The target is TBCC domain-containing protein 1 (tbccd1) from zebrafish, and the sequence used here may cover just one domain of it.

Target sequence: PPGSRLVLMSQVCKQTLAKDSEKLNDVNIKLHRCSEAFIYLLSPLWSVTLDKCRNSTLVLGPVRTSVHIQSCENVRVVCVAGRLTIGGSFNCTIHSLTPTRPLLLPGNASLTLGPFHTQYPTLEDHMASAGLAVVPNLWNQPLLFGV

The site spans several strands and their neighbouring loops. One part runs from Val12 to Ala18 and offers backbone groups, polar side chains and aliphatic surface. Another is a largely hydrophobic patch of Phe38, Tyr40, Leu42 and Val59, bordered by Arg76 and the loop from His117 to Pro121.

The binder is an antibody Fv whose heavy chain (HC) and light chain (LC) are each numbered sequentially.

Starting design: VH: QVQLVQSGAEVKKPGASVKVSCKASGYTFTRYAMNWMRQAPGQGLEWMGWISPIFGTETYADKFQGRVTFTLDTSISTAYMELSRLRSDDTAVYYCARDYGFTWEFDYWGQGTLVTVSS VL: DVVMTQSPLSLPVTLGQPASISCRSSQSLVHSDGNTYLHWYLQKPGQSPQLLIYKVSNRDSGVPDRFSGSGSGTDFTLKISRVEAEDVGVYYCMQGTYYPYTFGQGTKLEIK

Folding the sequences together gives this model.
């Protein structure tokens, strides 16, 4: 069933990891302690959590529910997501298409938000699969939460 | 009938910049990353980095960080490599090569562009 | 950086005889995805490099079956069962598992 599986990608270092397999369709992804990595997950995903990653670039296929970026440093993320949440992160750049206001939790510094700027051949089909076809982009309307 | 055709040889003075082009044909340009390598005279191959035509992402080997820039013009299926602040040890043949599916198997290479840096 | 070490660096071979080239890496080339991104290229005189073998043992399209690759982890071998005149050139192993991607020094194959 959609959203029932978790795939953990831990300590991917100094590598490019590229996946576009249907086996990643509708899974939850956790990227943990990845560093100096380029990670391309080009499938429609259920959720994505980036935790304690540094000096890395992530390009994600459309994420149905949420992308959580927590405790990351010097990370670039490109995503289409239902929701976007960022906390405890330093010197990160996020280019997104998201129909909800990005939620900024405490502990962030030097964040750059920008509009989604990537295209790949199956992107439109993947956006439809994630329920994110023809949605407004609220990338520039962040909501601050917690003091 | 995949082809990568590079711009012609260049002679440059130390401190100048050079921009090498690589025009692709015979395949869907946006589905493949473009890699750049160089080979100094009588020496082996050295990877310089890559750029993705569609994702807007690139990486440079640490040795070249700050001196090299990769760009693309997808409307004419062309990749560019610009190397600045040239030194005599930058004299080399520069190659573009297509990467099949992020597997670093460079299945098609350009013919090479000799860049000579001399004072 | 991952250091790729080839041996021999010069390989004179009689036509029709086998040839073997060794490539060793300074660390395991097994990627986090389970693949081993060890590739072999041939650069014929005056030409660009061309792909021969990808991911240890897979021949690229159009490469004769007299070429074979094997190995795992840190030790890899390219074999030519019967050397032909068109096989002359410099052979490079290359790793694509860890940045920066690196090549071996090259093995120059010559007909004696």
């Amino acid at each position: 069933p959609p959203g029932s599986r978790l795939v953990l990608m831990s300590q991917v270092c100094k590598q490019t990891l590229a996946k576009d397999s249907e086996k990643l369709n509708d899974v939850n992804i956790k990227l943990h302690r990845c560093s100096e990595a380029f990670i391309y997950l080009l499938s429609p995903l259920w959720s994505v959590t980036l935790d304690k990653c540094r000096n890395s670039t992530l390009v994600l296929g459309p994420v149905r529910t949420s992308v959580h970026i927590q405790s990351c440093e010097n990370v670039r993320v490109v995503c289409v997501a239902g929701r976007l949440t960022i906390g405890g992160s330093f010197n990160c750049t996020i280019h997104s298409l998201t129909p909800t206001r990005p939620l900024l939790l405490p502990g962030n510094a030097s964040l750059t938000l920008g509009p989604f700027h990537t295209q790949y051949p199956t992107l439109e089909d993947h956006m439809a699969s994630a329920g994110l076809a023809v949605v407004p982009n609220l990338w520039n309307q962040p909501l601050l939460f917690g003091v | 009938q995949v082809q990568l055709v590079q711009s012609g040889a260049e002679v440059k003075k130390p401190g100048a910049s050079v921009k090498v082009s690589c025009k692709a044909s015979g395949y869907t340009f946006t589905r493949y990353a473009m890699n750049w390598m160089r080979q100094a005279p009588g020496q082996g191959l050295e990877w310089m980095g890559w750029i993705s035509p569609i994702f807007g992402t690139e990486t440079y080997a640490d040795k070249f960080q700050g001196r090299v820039t990769f760009t693309l013009d997808t409307s004419i299926s062309t990749a560019y490599m610009e190397l600045s602040r040239l030194r005599s040890d930058d004299t080399a043949v520069y190659y573009c090569a297509r990467d099949y599916g992020f597997t670093w198997e460079f299945d098609y290479w350009g013919q090479g562009t000799l860049v000579t840096v001399s004072s | 950086d991952v250091v790729m070490t080839q041996s021999p660096l010069s390989l004179p071979v009689t036509l029709g005889q086998p040839a073997s080239i060794s490539c060793r890496s300074s660390q395991s080339l097994v990627h986090s995805d389970g693949n081993t991104y060890l590739h072999w290229y041939l650069q014929k005189p005056g030409q660009s490099p061309q792909l021969l073998i990808y991911k240890v043992s897979n021949r690229d399209s159009g490469v004769p079956d007299r070429f074979s690759g094997s190995g795992s982890g840190t030790d890899f071998t390219l074999k030519i069962s019967r050397v032909e005149a068109e096989d002359v050139g410099v052979y490079y192993c290359m790793q694509g598992t860890y940045y920066p991607y690196t090549f071996g020094q090259g093995t120059k194959l010559e007909i004696k």

At the outset, HC Trp50, Phe55 and Phe102 cover the hydrophobic patch, while LC His31, Ser32 and Tyr99 hydrogen-bond along target Lys14, Gln15 and Thr16. Every structure and binding outcome described here is computed, not measured.

## Step 1: HC positions 57, 58 and 101

With HC T57I+E58T+G101R, predicted affinity is probably lower, and the starting design remains the running best. Isoleucine lacks the hydroxyl through which HC Thr57 bonds to target Tyr40, and rests instead against target Phe38 and Thr57. Nearby, HC Phe55 leaves target Tyr40 and Leu42 for Val78, while HC position 58 stays peripheral. HC Arg101 forms a salt bridge with target Asp20 where glycine made no contact, but this may not repay the disturbance around Tyr40.

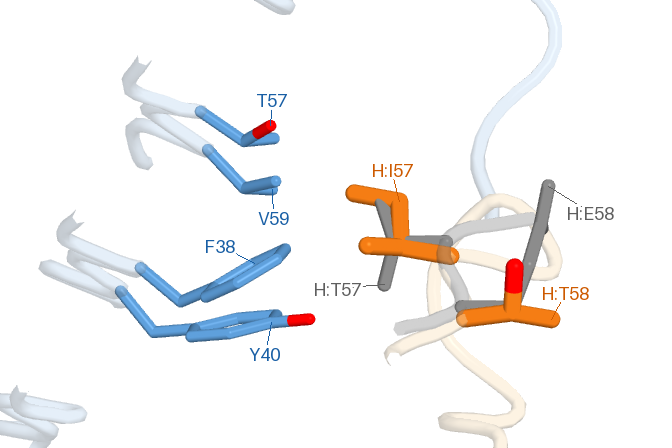
HC T57I+E58T beside target Phe38, Tyr40, Thr57 and Val59, with old side chains gray, new ones orange and target residues blue. Dashes in these pictures mark polar contacts in a single prediction; some don't hold up in repeat predictions, and the text doesn't count them.

## Step 2: HC position 31 and LC position 99

HC R31S + LC Y99W leaves predicted affinity about the same and is not kept. Like the tyrosine, LC Trp99 hydrogen-bonds to the target's Lys14 backbone and to Thr16, and lies against Phe38, although it loses the packing with Thr16. The short HC Ser31 only grazes target Pro121, on which the arginine rested, while HC Thr57 gains contact with target Phe38, Thr57 and Arg76. These changes may be minor, or they may cancel.

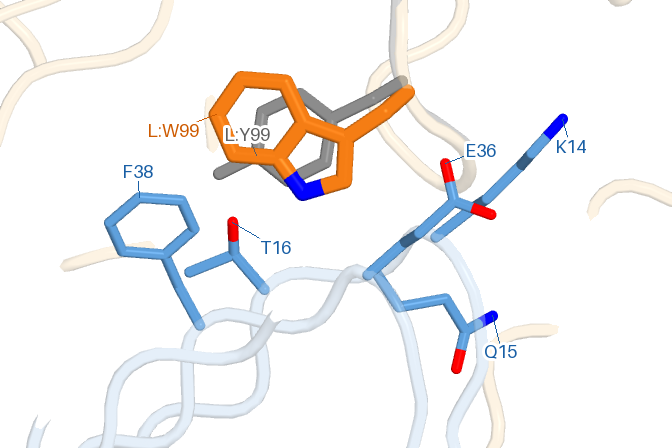
LC Y99W with target Lys14, Gln15, Thr16, Glu36 and Phe38.

## Step 3: HC positions 55, 58, 102 and 104

HC F55L+E58Y+F102M+W104T is predicted to weaken binding greatly and is discarded. In the running best, HC Phe55 sits among target Tyr40, Leu42, Val59 and Thr118, HC Phe102 meets target Ala18 and Tyr40, and HC Trp104 covers target Thr16. The mutant cannot be placed reliably on the target, so its contacts are unknown. Removing so much rigid aromatic surface is a plausible cause, though no single mutation can be blamed.

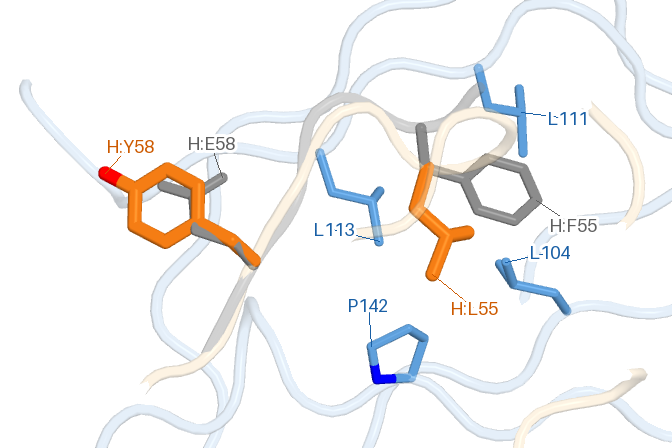
HC F55L+E58Y, with the old binder superimposed on the new pose, near target Leu104, Leu111, Leu113 and Pro142.

## Step 4: HC positions 59, 103 and 105 and LC position 35

Predicted affinity is higher with HC T59K+T103K+E105Y + LC N35K, which becomes the running best. HC Lys59 lies against target Phe38 as the threonine did, a role that lysine's long aliphatic stem allows. The other mutated positions have no lasting contact with the target before or after. The backbone of LC Thr97 gains a hydrogen bond to target Gln15, but the contacts do not reveal which mutation matters.

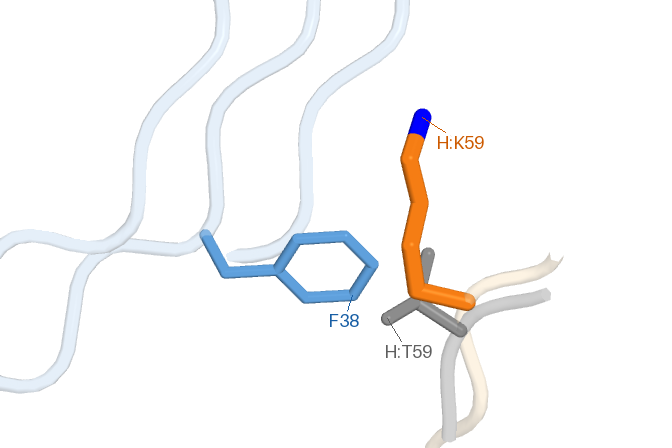
HC T59K next to target Phe38.

## Step 5: HC positions 56 and 58

HC G56D+E58D makes no appreciable difference to predicted affinity, so the running best stands. Target Arg76, which HC Gly56 only brushed, now hydrogen-bonds to the backbone of HC Asp56 and Phe55. HC position 58 remains at the fringe of target Phe38. HC Phe102 extends to target Asp20 and Leu42, but HC Arg31 releases target Pro121 and HC Trp104 releases target Thr16. The exchange appears roughly even.

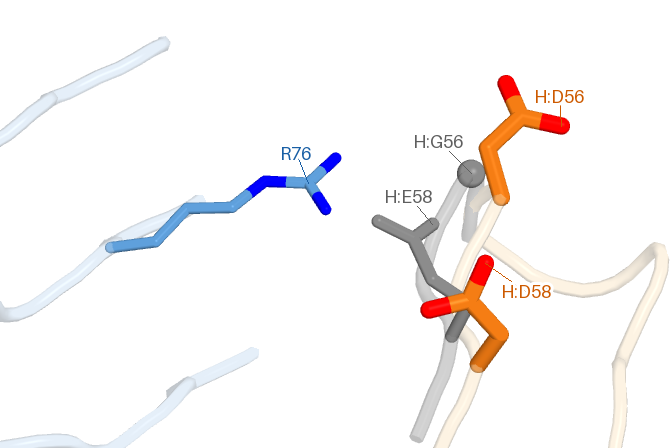
HC G56D+E58D with target Arg76.

## Step 6: LC position 32

LC S32V is predicted to strengthen binding slightly and is carried forward. Serine hydrogen-bonds to target Gln15 through both backbone and side chain, whereas valine gives up those bonds and nestles against target Val12 and Leu17. Hydrogen bonds near solvent often yield little because water can replace them, so covering these aliphatic side chains may be worth a little more.

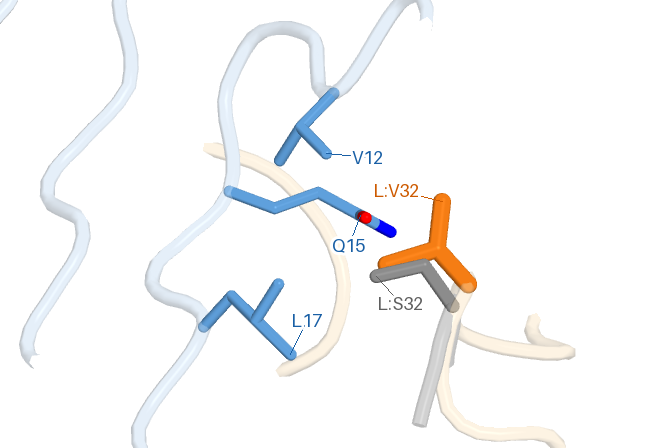
LC S32V among target Val12, Gln15 and Leu17.

## Step 7: HC positions 30 and 56 and LC position 32

Under HC T30S+G56D + LC V32S, predicted affinity is essentially unchanged, and the mutations are not retained. LC Ser32 trades valine's contact with target Val12 and Leu17 for the earlier bonds to Gln15. Neither HC Ser30 nor HC Asp56 holds the target steadily, although HC Phe55 gains contact with target Tyr120. Valine's small advantage could easily be masked in this combination.

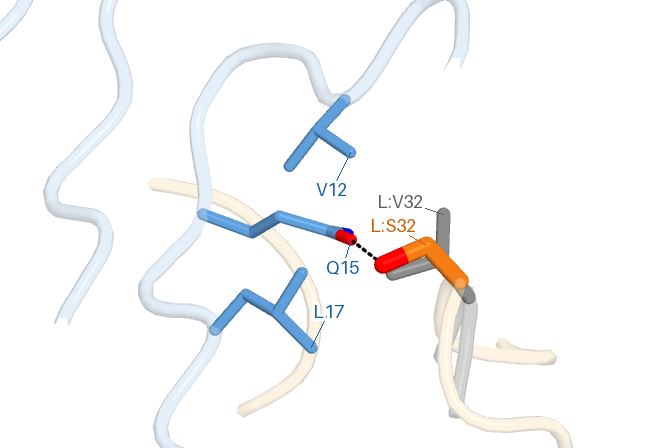
LC V32S with target Val12, Gln15 and Leu17.

## Step 8: HC positions 30, 62 and 105 and LC position 32

HC T30S+D62Q+Y105E + LC V32S is predicted neither to strengthen nor to weaken binding noticeably, and the running best stays. The mutated HC positions, including framework position 62, make no stable contact in either form. LC Ser32 again exchanges nonpolar contact for bonds to target Gln15, while LC Tyr98 loses its contact with that glutamine. HC Phe55 and Phe102 pick up target Thr118 and Thr16 respectively, which may compensate.

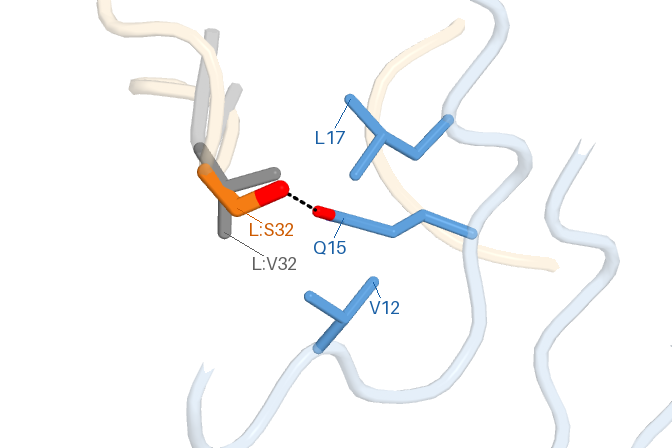
Target Val12, Gln15 and Leu17 around LC V32S.

## Step 9: HC position 30 and LC positions 32 and 34

Predicted affinity stays about level with HC T30S + LC V32S+G34D, which is set aside. LC Ser32 returns to target Gln15 at the expense of Val12 and Leu17, and HC Phe55 reaches target Thr118. HC Ser30 and LC Asp34, like their predecessors, find no regular partner on the target, so the added charge seems to matter little.

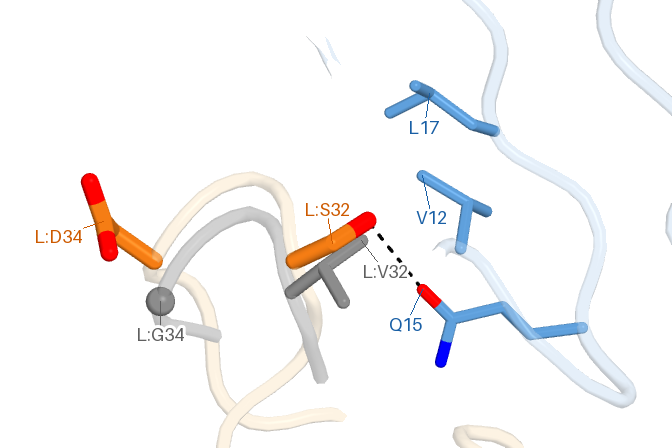
LC V32S+G34D near target Val12, Gln15 and Leu17.

## Step 10: HC positions 33 and 105 and LC position 32

HC A33Y+Y105E + LC V32S gives lower predicted affinity and is dropped. HC Tyr33 hydrogen-bonds to target Tyr40, which alanine did not reach, while HC Phe55 loses target Leu42 and gains Thr118. LC Ser32 resumes its bonds to target Gln15, and HC position 105 stays out of contact. Since Y105E and V32S are tolerated together in step 8, suspicion falls on the bulky tyrosine, which may unsettle the hydrophobic patch, although it is not tested alone.

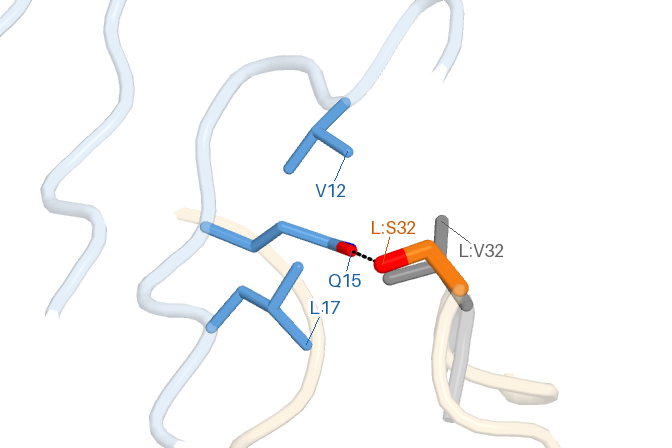
LC V32S beside target Val12, Gln15 and Leu17.

## Step 11: HC position 55 and LC position 99

HC F55M + LC Y99H has little effect on predicted affinity and is not adopted. LC His99 reproduces the tyrosine's hydrogen bonds to target Lys14 and Thr16 and its contact with Lys14, Gln15 and Phe38. The flexible HC Met55 leaves target Tyr40 and Leu42 for Val59, Val78 and Thr118, adding a backbone hydrogen bond to the last. HC Ile54 meanwhile covers target Tyr40, perhaps filling the gap. Elsewhere, HC Phe102 meets target Asp20, and LC Thr97 loses its bond to target Gln15.

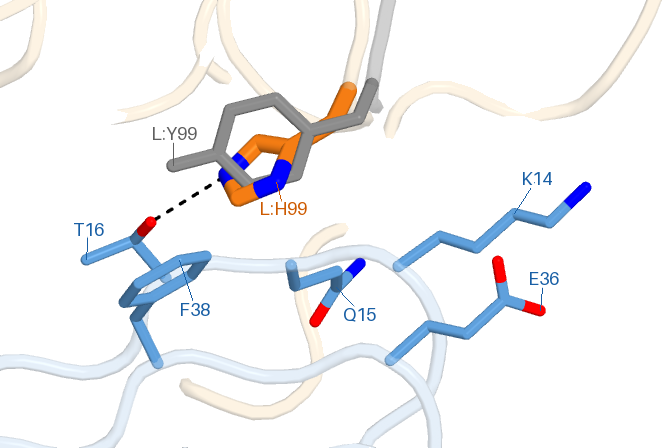
LC Y99H with target Lys14, Gln15, Thr16, Glu36 and Phe38.

## Step 12: HC positions 56 and 105

With HC G56D+Y105E, predicted affinity is slightly higher, making this the running best. HC Asp56 skims target His117 as well as Arg76, and HC position 105 still has no steady contact. HC Phe55 gains target Thr118, while the bond from LC Thr97 to target Gln15 disappears. A carboxylate near arginine could be mildly favourable, but each mutation also appears in combinations with no predicted gain, so the cause is uncertain. Neither HC Tyr105 nor the Thr97 bond seems necessary for the gain in step 4.

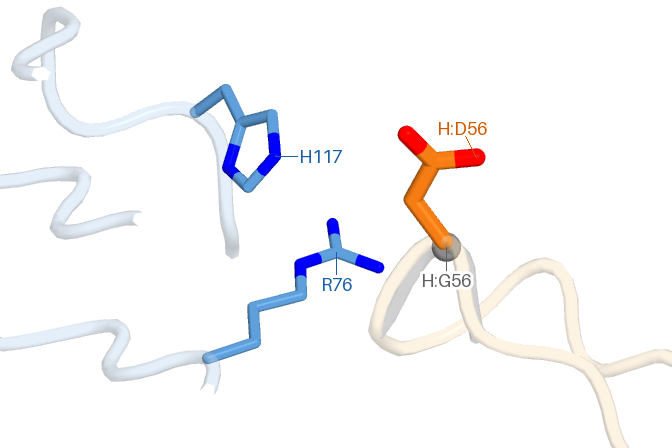
HC G56D near target Arg76 and His117.

## Step 13: HC positions 56 and 58 and LC position 31

Predicted affinity is far lower with HC D56E+E58W + LC H31N, and the running best is unchanged. LC Asn31 keeps histidine's bond to the target's Thr16 backbone and adds one to Gln15, but loses the ring's packing against Gln15 and Leu17. LC Val32 also loses target Gln15, and HC Phe102 shifts from target Tyr40 to Leu42. HC Trp58, despite its size, only grazes target Phe38.

New hydrogen bonds join the HC Glu56 and Phe55 backbones to target Arg76, and HC Lys103 to the backbone of target Ala18. They apparently cannot replace the lost packing, though each mutation's share is unresolved.

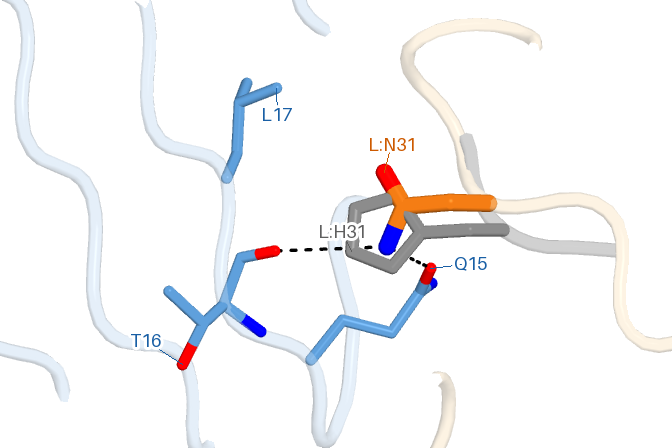
LC H31N with target Gln15, Thr16 and Leu17.

## Step 14: HC position 56 and LC positions 32 and 33

HC D56G + LC V32S+D33E is predicted to weaken binding and is not kept. HC Gly56 loses the faint contact with target His117, and LC Ser32 replaces valine's coverage of target Val12, Gln15 and Leu17 with hydrogen bonds to Gln15. The longer LC Glu33 settles against target Leu17, which aspartate scarcely reached. Undoing two mutations from mildly favourable steps may outweigh that addition.

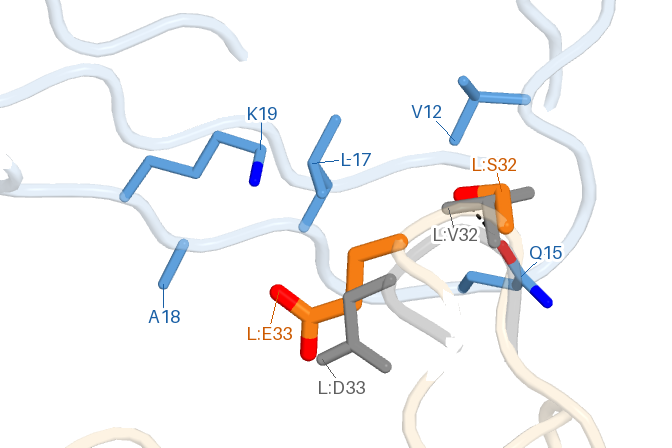
LC V32S+D33E with target Val12, Gln15, Leu17, Ala18 and Lys19.

## What the target asks of a binder

The overall best design comes from step 12 and carries HC G56D+T59K+T103K + LC S32V+N35K. Its predicted affinity is far higher than that of the starting design, and its interface is modelled with moderate confidence.

Final design: VH: QVQLVQSGAEVKKPGASVKVSCKASGYTFTRYAMNWMRQAPGQGLEWMGWISPIFDTEKYADKFQGRVTFTLDTSISTAYMELSRLRSDDTAVYYCARDYGFKWEFDYWGQGTLVTVSS VL: DVVMTQSPLSLPVTLGQPASISCRSSQSLVHVDGKTYLHWYLQKPGQSPQLLIYKVSNRDSGVPDRFSGSGSGTDFTLKISRVEAEDVGVYYCMQGTYYPYTFGQGTKLEIK

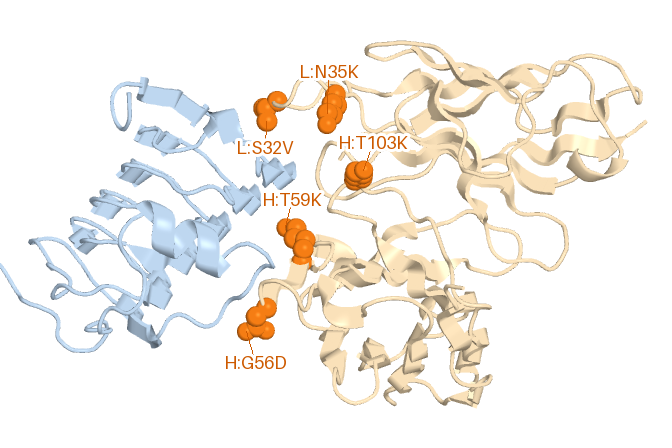
The whole final complex, with the target pale blue, the binder pale orange and side chains that differ from the start as orange spheres.

Over the hydrophobic patch, the predictions favour broad nonpolar side chains: HC Trp50 against target Phe38, HC Phe55 across target Tyr40, Leu42 and Val59, and HC Phe102 against target Ala18 and Tyr40. HC Trp104 extends this coverage to target Thr16, and HC Thr57 supplies a hydroxyl for target Tyr40. Methionine appears tolerable at HC position 55.

Along the target's stretch from Val12 to Leu17, they favour rings that both pack and hydrogen-bond: histidine at LC position 31, and tyrosine at LC position 99, where tryptophan or histidine also seems to serve. Valine at LC position 32 has a slight predicted edge over serine. The lysines at HC positions 59 and 103 and LC position 35 are supported only as a group, and HC Asp56 only tentatively.

The predictions argue against removing several HC aromatics together, and probably against a bulky residue at HC position 33. They also caution against accepting new polar contacts at the cost of ring packing around target Leu17, Tyr40 and Leu42, unless other nonpolar contacts take its place.